Q: Which surface of Cas2, an archaeal CRISPR-associated endoribonuclease, does this nanobody cover?

The target sequence is GSHMYVIVVYDVNVERVNRVHKLLKTYLFWRQNSVFEGELSKAQLYELEMRLKRIVKEDDSVLIYIFPGKNFDLHVVGRDKSPVEMII

The starting nanobody is EVQLVESGGGLVKPGGSLRLSCAASGFKVREALLFWFRQAPGKEREFVSAIAIGGPTFYADSVKGRFTISRDNAKNSLYLQMNSLRAEDTAVYYCVTVLSRSGRIYEYWGQGTLVTVSS

Here is the predicted structure of the unmutated complex.
């Protein structure tokens, strides 16, 4: 329908990690370690990504898995440490 | 220390069923994002299924309704029940996890188990 299930896994510098955690907590449920998940609309996901981009720096990595999509979609904010890069 | 070991692959006729298992060690499956991927000969690896830490499950369109992902936290294992198998399901199937530990992202793949669907 109009909502997606989103899973966020992150590796963010200690200087910024509390801000990322606090931001994600307003949209998603914290599970364990650096993982959040939950249902978001397309508008909420877009807003979350824009806010993350304002916090995250070049040395950070935020992986956003989005279900359903054709397979699944992966959006990356910051450095790409994606599992799909290991296919090659 | 982290290991994923797939089993249960084999030769099966179209319309048949198989159950794949993935024994995990070095982490708890209840704390991890877990996937099944597959790779057919001469093709790129493709997503099959996922189970989120909170429990929701997801499937590629090509397998939805035929495959079921599940986990057993007590046995620390991930499963893929594959029903109504088709020739195009022939592939090496991989168990995969993405872990976040000490603020770092780690990705682990098993060695794979071969599923062959043929007359």
């Amino acid at each position: 329908g109009s909502h997606m299930y989103v899973i966020v896994v992150y590796d963010v510098n200690v200087e910024r990690v509390n801000r990322v955690h606090k931001l994600l907590k307003t949209y998603l449920f914290w599970r364990q370690n650096s993982v959040f998940e939950g249902e978001l609309s397309k508008a909420q996901l877009y807003e979350l990504e824009m806010r993350l981009k304002r916090i995250v720096k070049e040395d950070d990595s935020v992986l956003i898995y989005i279900f359903p999509g054709k397979n699944f979609d992966l959006h990356v904010v910051g450095r790409d440490k994606s599992p799909v890069e290991m296919i090659i | 220390e982290v290991q994923l070991v797939e089993s249960g692959g084999g030769l099966v006729k179209p319309g048949g069923s198989l159950r794949l298992s993935c024994a995990a060690s070095g982490f708890k499956v209840r704390e991890a994002l877990l996937f099944w991927f597959r790779q057919a000969p001469g093709k790129e690896r493709e997503f099959v299924s996922a189970i989120a830490i909170g429990g929701p499950t997801f499937y590629a369109d090509s397998v939805k309704g035929r495959f079921t992902i599940s986990r057993d936290n007590a046995k620390n294992s991930l499963y893929l029940q594959m029903n109504s198998l088709r020739a195009e399901d022939t592939a090496v199937y991989y168990c995969v996890t993405v872990l976040s530990r000490s603020g770092r992202i780690y990705e682990y793949w098993g060695q794979g188990t071969l599923v062959t669907v043929s007359s």

A: It covers a face made of strands and their neighbouring loops. The target offers hydrophobic and aromatic side chains there, including Y5, I7, V9, L63, Y65, F67 and F72, along with charged ones such as D11, R31 and E37. Numbering is sequential along each chain and follows no antibody scheme. All structures and outcomes here are computed predictions, and none is confirmed by experiment.

Q: What happens with E to V at position 31 of the binder, together with F to K at position 58?

A: E31, in CDR1, touches the target's Q32, and F58, in CDR2, rests on the target's Y5 and F67. The modelled interaction gets much weaker, and the variant has no reliable placement on the target. Trading an aromatic ring for a charge beside two target rings is a plausible cause, though the two substitutions cannot be judged separately.

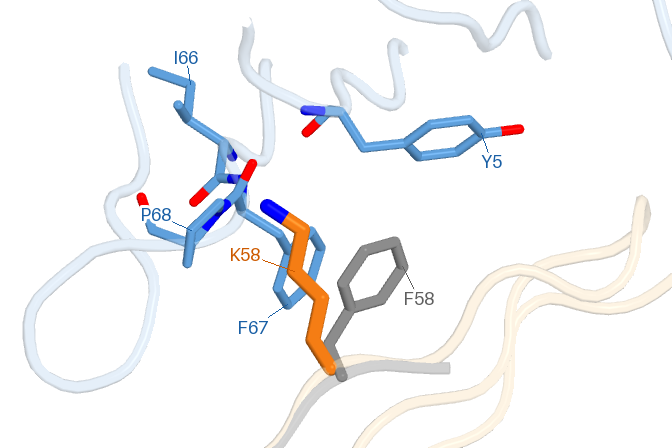
F to K at position 58, overlaid on the earlier pose, with the old side chain gray, the new one orange and target residues Y5, I66, F67 and P68 blue. Each close-up shows one of several predicted models, with close polar atoms joined by dashes; the description keeps to bonds found in a majority of the models.

Q: How about L to V at position 33 with P to V at position 56?

A: L33, in CDR1, lies against the target's I7 and Y65, while P56, in CDR2, meets its Y5. This pair weakens the modelled interaction and leaves the pose uncertain. Valine may reach less far into the hydrophobic surface at 33, or CDR2 may miss the rigidity of proline.

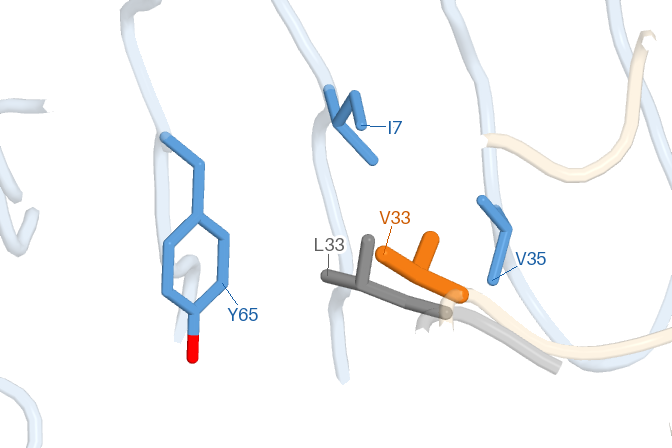
L to V at position 33, with target residues I7, V35 and Y65.

Q: And L to I at position 33 alone?

A: The starting point is again leucine against the target's I7 and Y65. With isoleucine the modelled interaction becomes much stronger, making this the best design so far. I33 keeps the target's I7 and touches F67 in place of Y65. In CDR3, the binder's S100 and the backbone of its R104 gain hydrogen bonds to the target's D11, although R104 also nears the positive R79 of the target. Isoleucine is as large as leucine but branches closer to the backbone, so its shape probably seats the binder better.

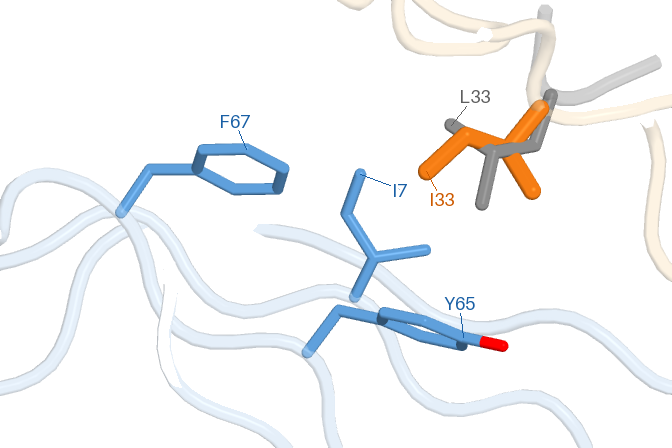
L to I at position 33, with target residues I7, Y65 and F67.

Q: With I33 kept, what do G to S at position 54 and S to T at position 100 do?

A: G54, in CDR2, hydrogen bonds through its backbone to the target's E37, and S100 bonds to the target's D11. The modelled interaction gets stronger, and both substitutions join the best design so far. S54 retains the backbone bond and adds hydrogen bonds to the target's Y5 and E37, while T100 now rests against D11 without the hydrogen bond. The binder's D61 and K64 also gain bonds to the target backbone at K70 and G69. A small hydroxyl seems suited to the polar groups around 54, but either substitution could be responsible.

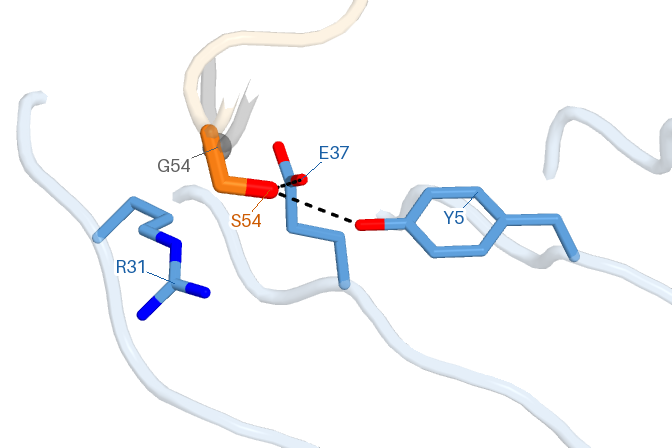
G to S at position 54, with target residues Y5, R31 and E37.

Q: What about S to R at position 54?

A: That serine bonds to the target's Y5 and E37. Replacing it makes the modelled interaction much weaker. Arginine lies against the target's R31 and E37 and keeps the backbone bond, but the hydroxyl's bonds vanish and its charge sits close to that of R31. Farther away, the binder's E107 loses its links to the target's K81, S82 and V84. Repulsion and added bulk probably shift the binder.

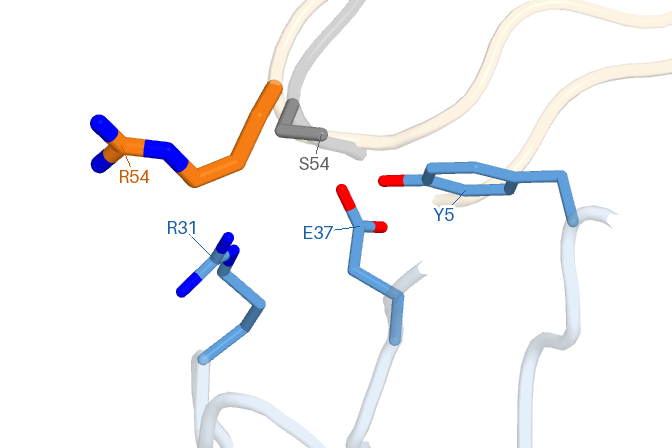
S to R at position 54, with target residues Y5, R31 and E37.

Q: What comes of A to Y at position 50 with P to L at position 56?

A: Both are in CDR2, where A50 touches the target's F67 and P56 its Y5. The result is a far weaker modelled interaction with no dependable pose. Tyrosine may be too large for alanine's space, and losing proline may also matter.

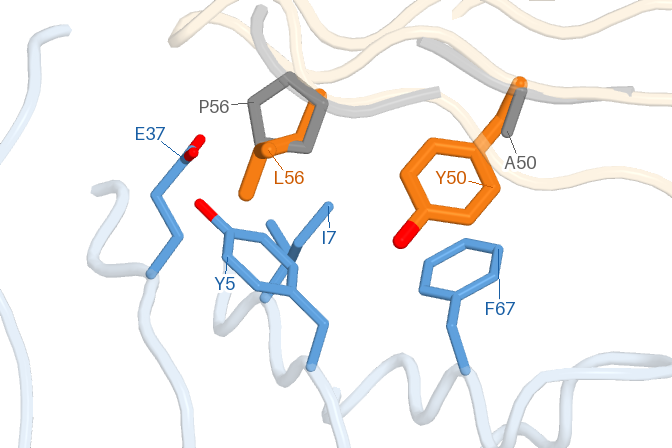
A to Y at position 50 and P to L at position 56, overlaid on the earlier pose, with target residues Y5, I7, E37 and F67.

Q: And I to F at position 33 with A to K at position 52?

A: I33 contacts the target's I7 and F67, and A52, in CDR2, also sits on I7. The modelled interaction weakens greatly, and the binder cannot be placed with confidence. Both new side chains are larger, so they may crowd I7, and lysine would bring a charge onto a hydrophobic patch.

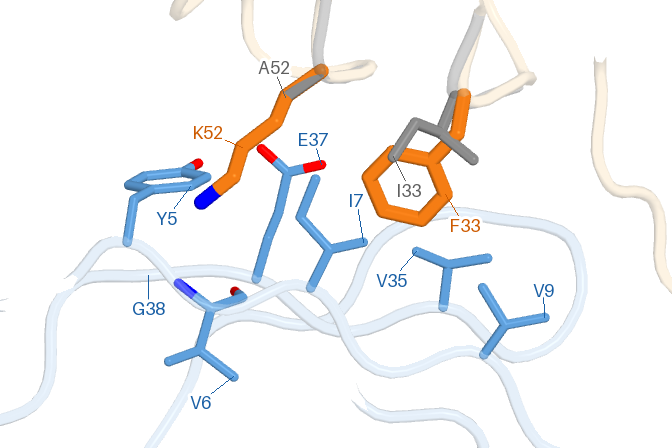
I to F at position 33 and A to K at position 52, overlaid on the earlier pose, with target residues including Y5, I7, V35 and E37.

Q: How does I to V at position 33 fare alongside I to T at position 105?

A: I33 sits on the target's I7 and F67. I105, in CDR3, nestles among the target's V9, Y10, D11, S61, L63 and K81, and shares a backbone hydrogen bond with its S82. Here the modelled interaction is much weaker, with no trustworthy pose. Each substitution removes hydrophobic bulk, which probably loosens the fit at one or both sites.

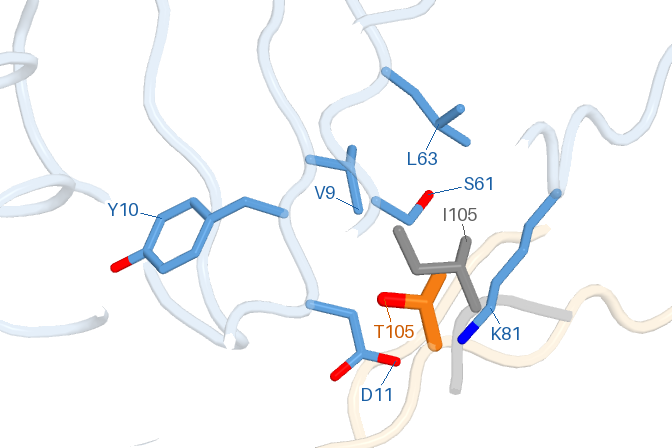
I to T at position 105, with target residues including V9, Y10, D11 and L63.

Q: What about F to L at position 35 with T to R at position 100?

A: The binder's F35, in CDR1, meets the target's Y65 and F72, and T100 touches its D11. The modelled interaction gets far weaker, and the new contacts are uncertain. Arginine might seem a natural partner for D11, but it may not fit there, or the loss of the ring at 35 may outweigh any benefit.

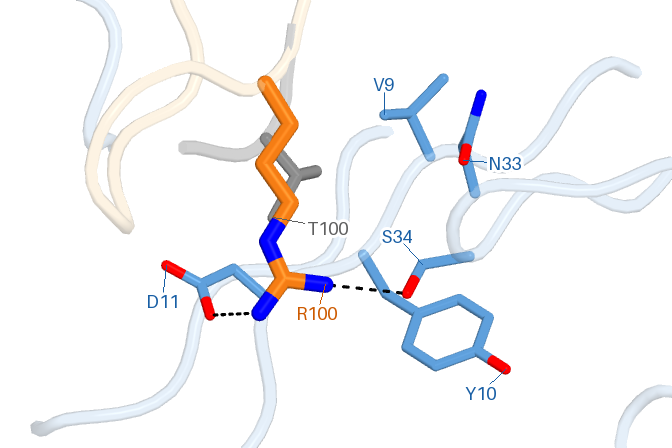
T to R at position 100, with target residues V9, Y10, D11, N33 and S34.

Q: And A to Y at position 50 with T to L at position 100?

A: A50 lies on the target's F67, and T100 on its D11. This variant has a much weaker modelled interaction and no settled pose. Both variants with tyrosine at 50 fare badly, which fits crowding at F67, but each carries a second substitution that could be to blame.

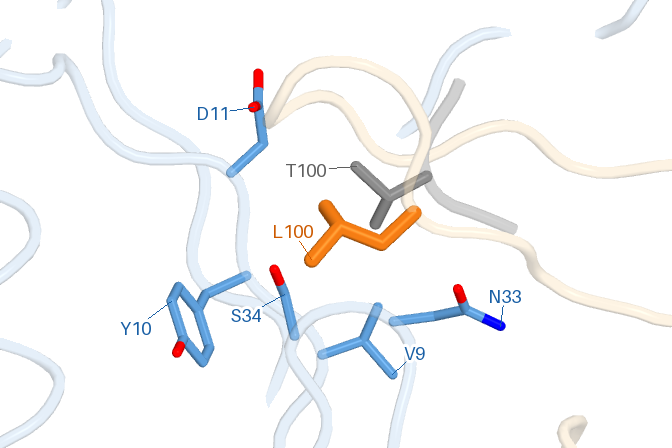
T to L at position 100, overlaid on the earlier pose, with target residues V9, Y10, D11, N33 and S34.

Q: What follows from F to N at position 58 with I to M at position 105?

A: F58 covers the target's Y5 and F67, while I105 occupies the site around its V9 and L63. The modelled interaction weakens sharply, leaving no reliable structure to inspect. Asparagine cannot supply a ring's broad surface, and flexible methionine may fit less snugly than isoleucine.

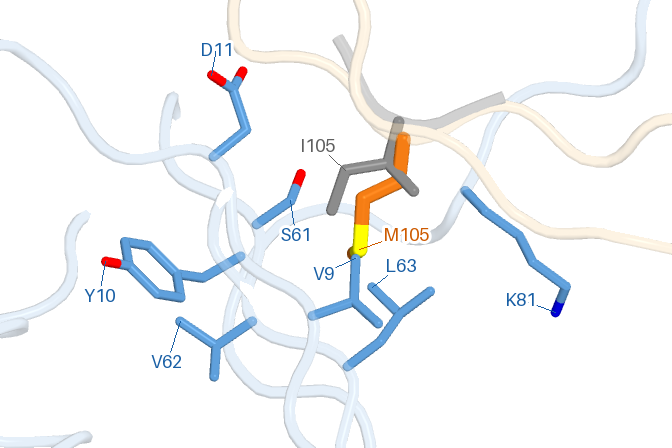
I to M at position 105, overlaid on the earlier pose, with target residues including V9, Y10, D11 and L63.

Q: How about I to H at position 105 with Y to M at position 108?

A: I105 sits in that same site, and Y108, also in CDR3, touches the target's V84. A much weaker modelled interaction results, and the binder's position is unclear. Flat, polar histidine probably suits the target's V9 and L63 poorly, though the substitution at 108 may contribute.

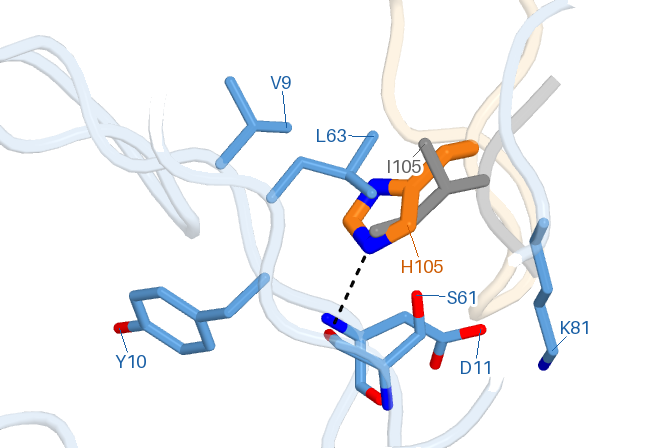
I to H at position 105, with target residues including V9, Y10, D11 and L63.

Q: What do I to L at position 33 and S to G at position 54 do?

A: They restore two starting residues while T100 stays. Beforehand, I33 touches the target's I7 and F67, and S54 bonds to its Y5 and E37. The modelled interaction becomes much weaker. Leucine goes back to the target's I7 and Y65, and glycine keeps only the backbone bond to E37. Among other shifts, the binder's I105 loses the target's S61 and K81, and the binder's R104 approaches the like charge of K81. This suggests that T100 alone cannot sustain the earlier gains.

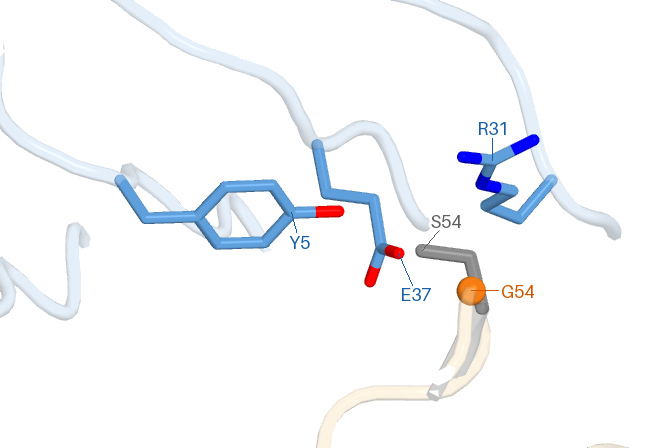
S to G at position 54, with target residues Y5, R31 and E37.

Q: And I to D at position 105 by itself?

A: The isoleucine's neighbours on the target include V9, L63 and the acidic D11. Aspartate leaves the modelled interaction far weaker, without a credible pose. This time the loss belongs to position 105 alone, probably because a negative charge replaces hydrophobic contact right beside D11.

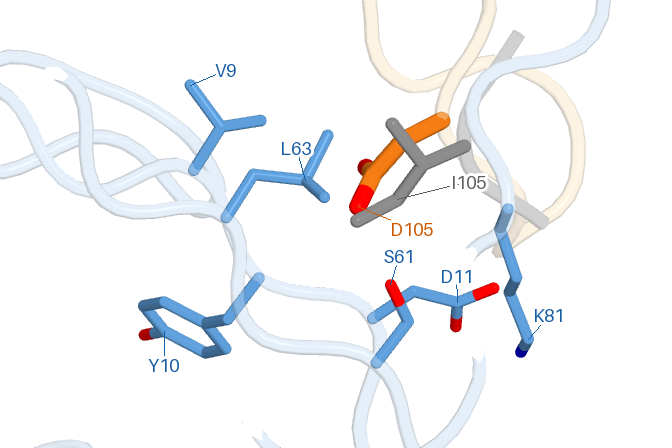
I to D at position 105, with target residues including V9, D11, L63 and K81.

Q: What about F to S at position 35 by itself?

A: The binder's F35 lies against the target's Y65 and F72. With serine, the modelled interaction gets much weaker and no clear pose emerges. A small polar side chain likely leaves a gap in this aromatic cluster, in keeping with the earlier variant that has leucine here.

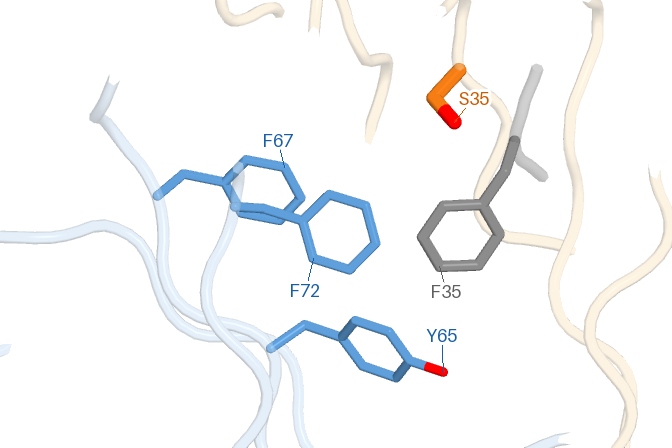
F to S at position 35, with target residues Y65, F67 and F72.

Q: What happens with A to G at position 32 and E to R at position 107?

A: A32, in CDR1, makes no consistent contact with the target. E107, in CDR3, forms a salt bridge with the target's K81 and backbone hydrogen bonds with its S82 and V84. The modelled interaction gets stronger, and both substitutions enter the best design so far. G32 still has no steady partner, but R107 forms a salt bridge with the target's D80, rests on its I88 and bonds to that residue's backbone.

The binder's F35 and F37 also gain I88, and the backbone of its R30 bonds to the target's Q32. Some contacts go, including the one between the binder's I33 and the target's F67. Arginine may help gather the target's C-terminal tail against the binder, although glycine could contribute by letting CDR1 adjust.

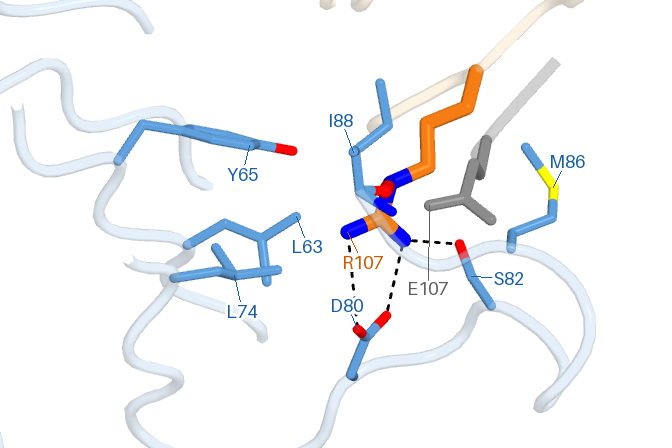
E to R at position 107, with target residues including D80, S82, M86 and I88.

Q: Which design is best overall?

A: It is the one with A to G at position 32, L to I at position 33, G to S at position 54, S to T at position 100 and E to R at position 107. Its modelled interaction is much stronger than that of the starting design, and its interface is predicted with confidence.

Its sequence is EVQLVESGGGLVKPGGSLRLSCAASGFKVREGILFWFRQAPGKEREFVSAIAISGPTFYADSVKGRFTISRDNAKNSLYLQMNSLRAEDTAVYYCVTVLTRSGRIYRYWGQGTLVTVSS

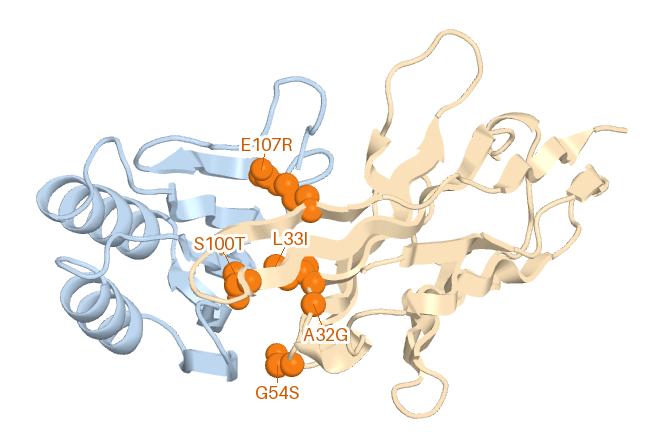
The whole final complex, with the target pale blue, the binder pale orange and the side chains that differ from the start as orange spheres.

Q: What does this target want from a binder?

A: The predictions favor closely fitted hydrophobic side chains across the strands. Single substitutions support isoleucine at binder position 33 against the target's I7, phenylalanine at 35 against its Y65, and isoleucine at 105 by its V9 and L63. Paired substitutions suggest, less firmly, keeping the binder's aromatic F58, rigid P56 and small A50 and A52.

Around that core, they favor serine at 54 for the target's Y5 and E37, threonine at 100 near its N33 and S34, and arginine at 107 for its D80 and I88, though each arrives with a second substitution. They disfavor arginine at 54 beside the target's R31, aspartate at 105 beside its D11, and a small polar residue at 35. Extra bulk or lost hydrophobic surface elsewhere in the core is probably best avoided too.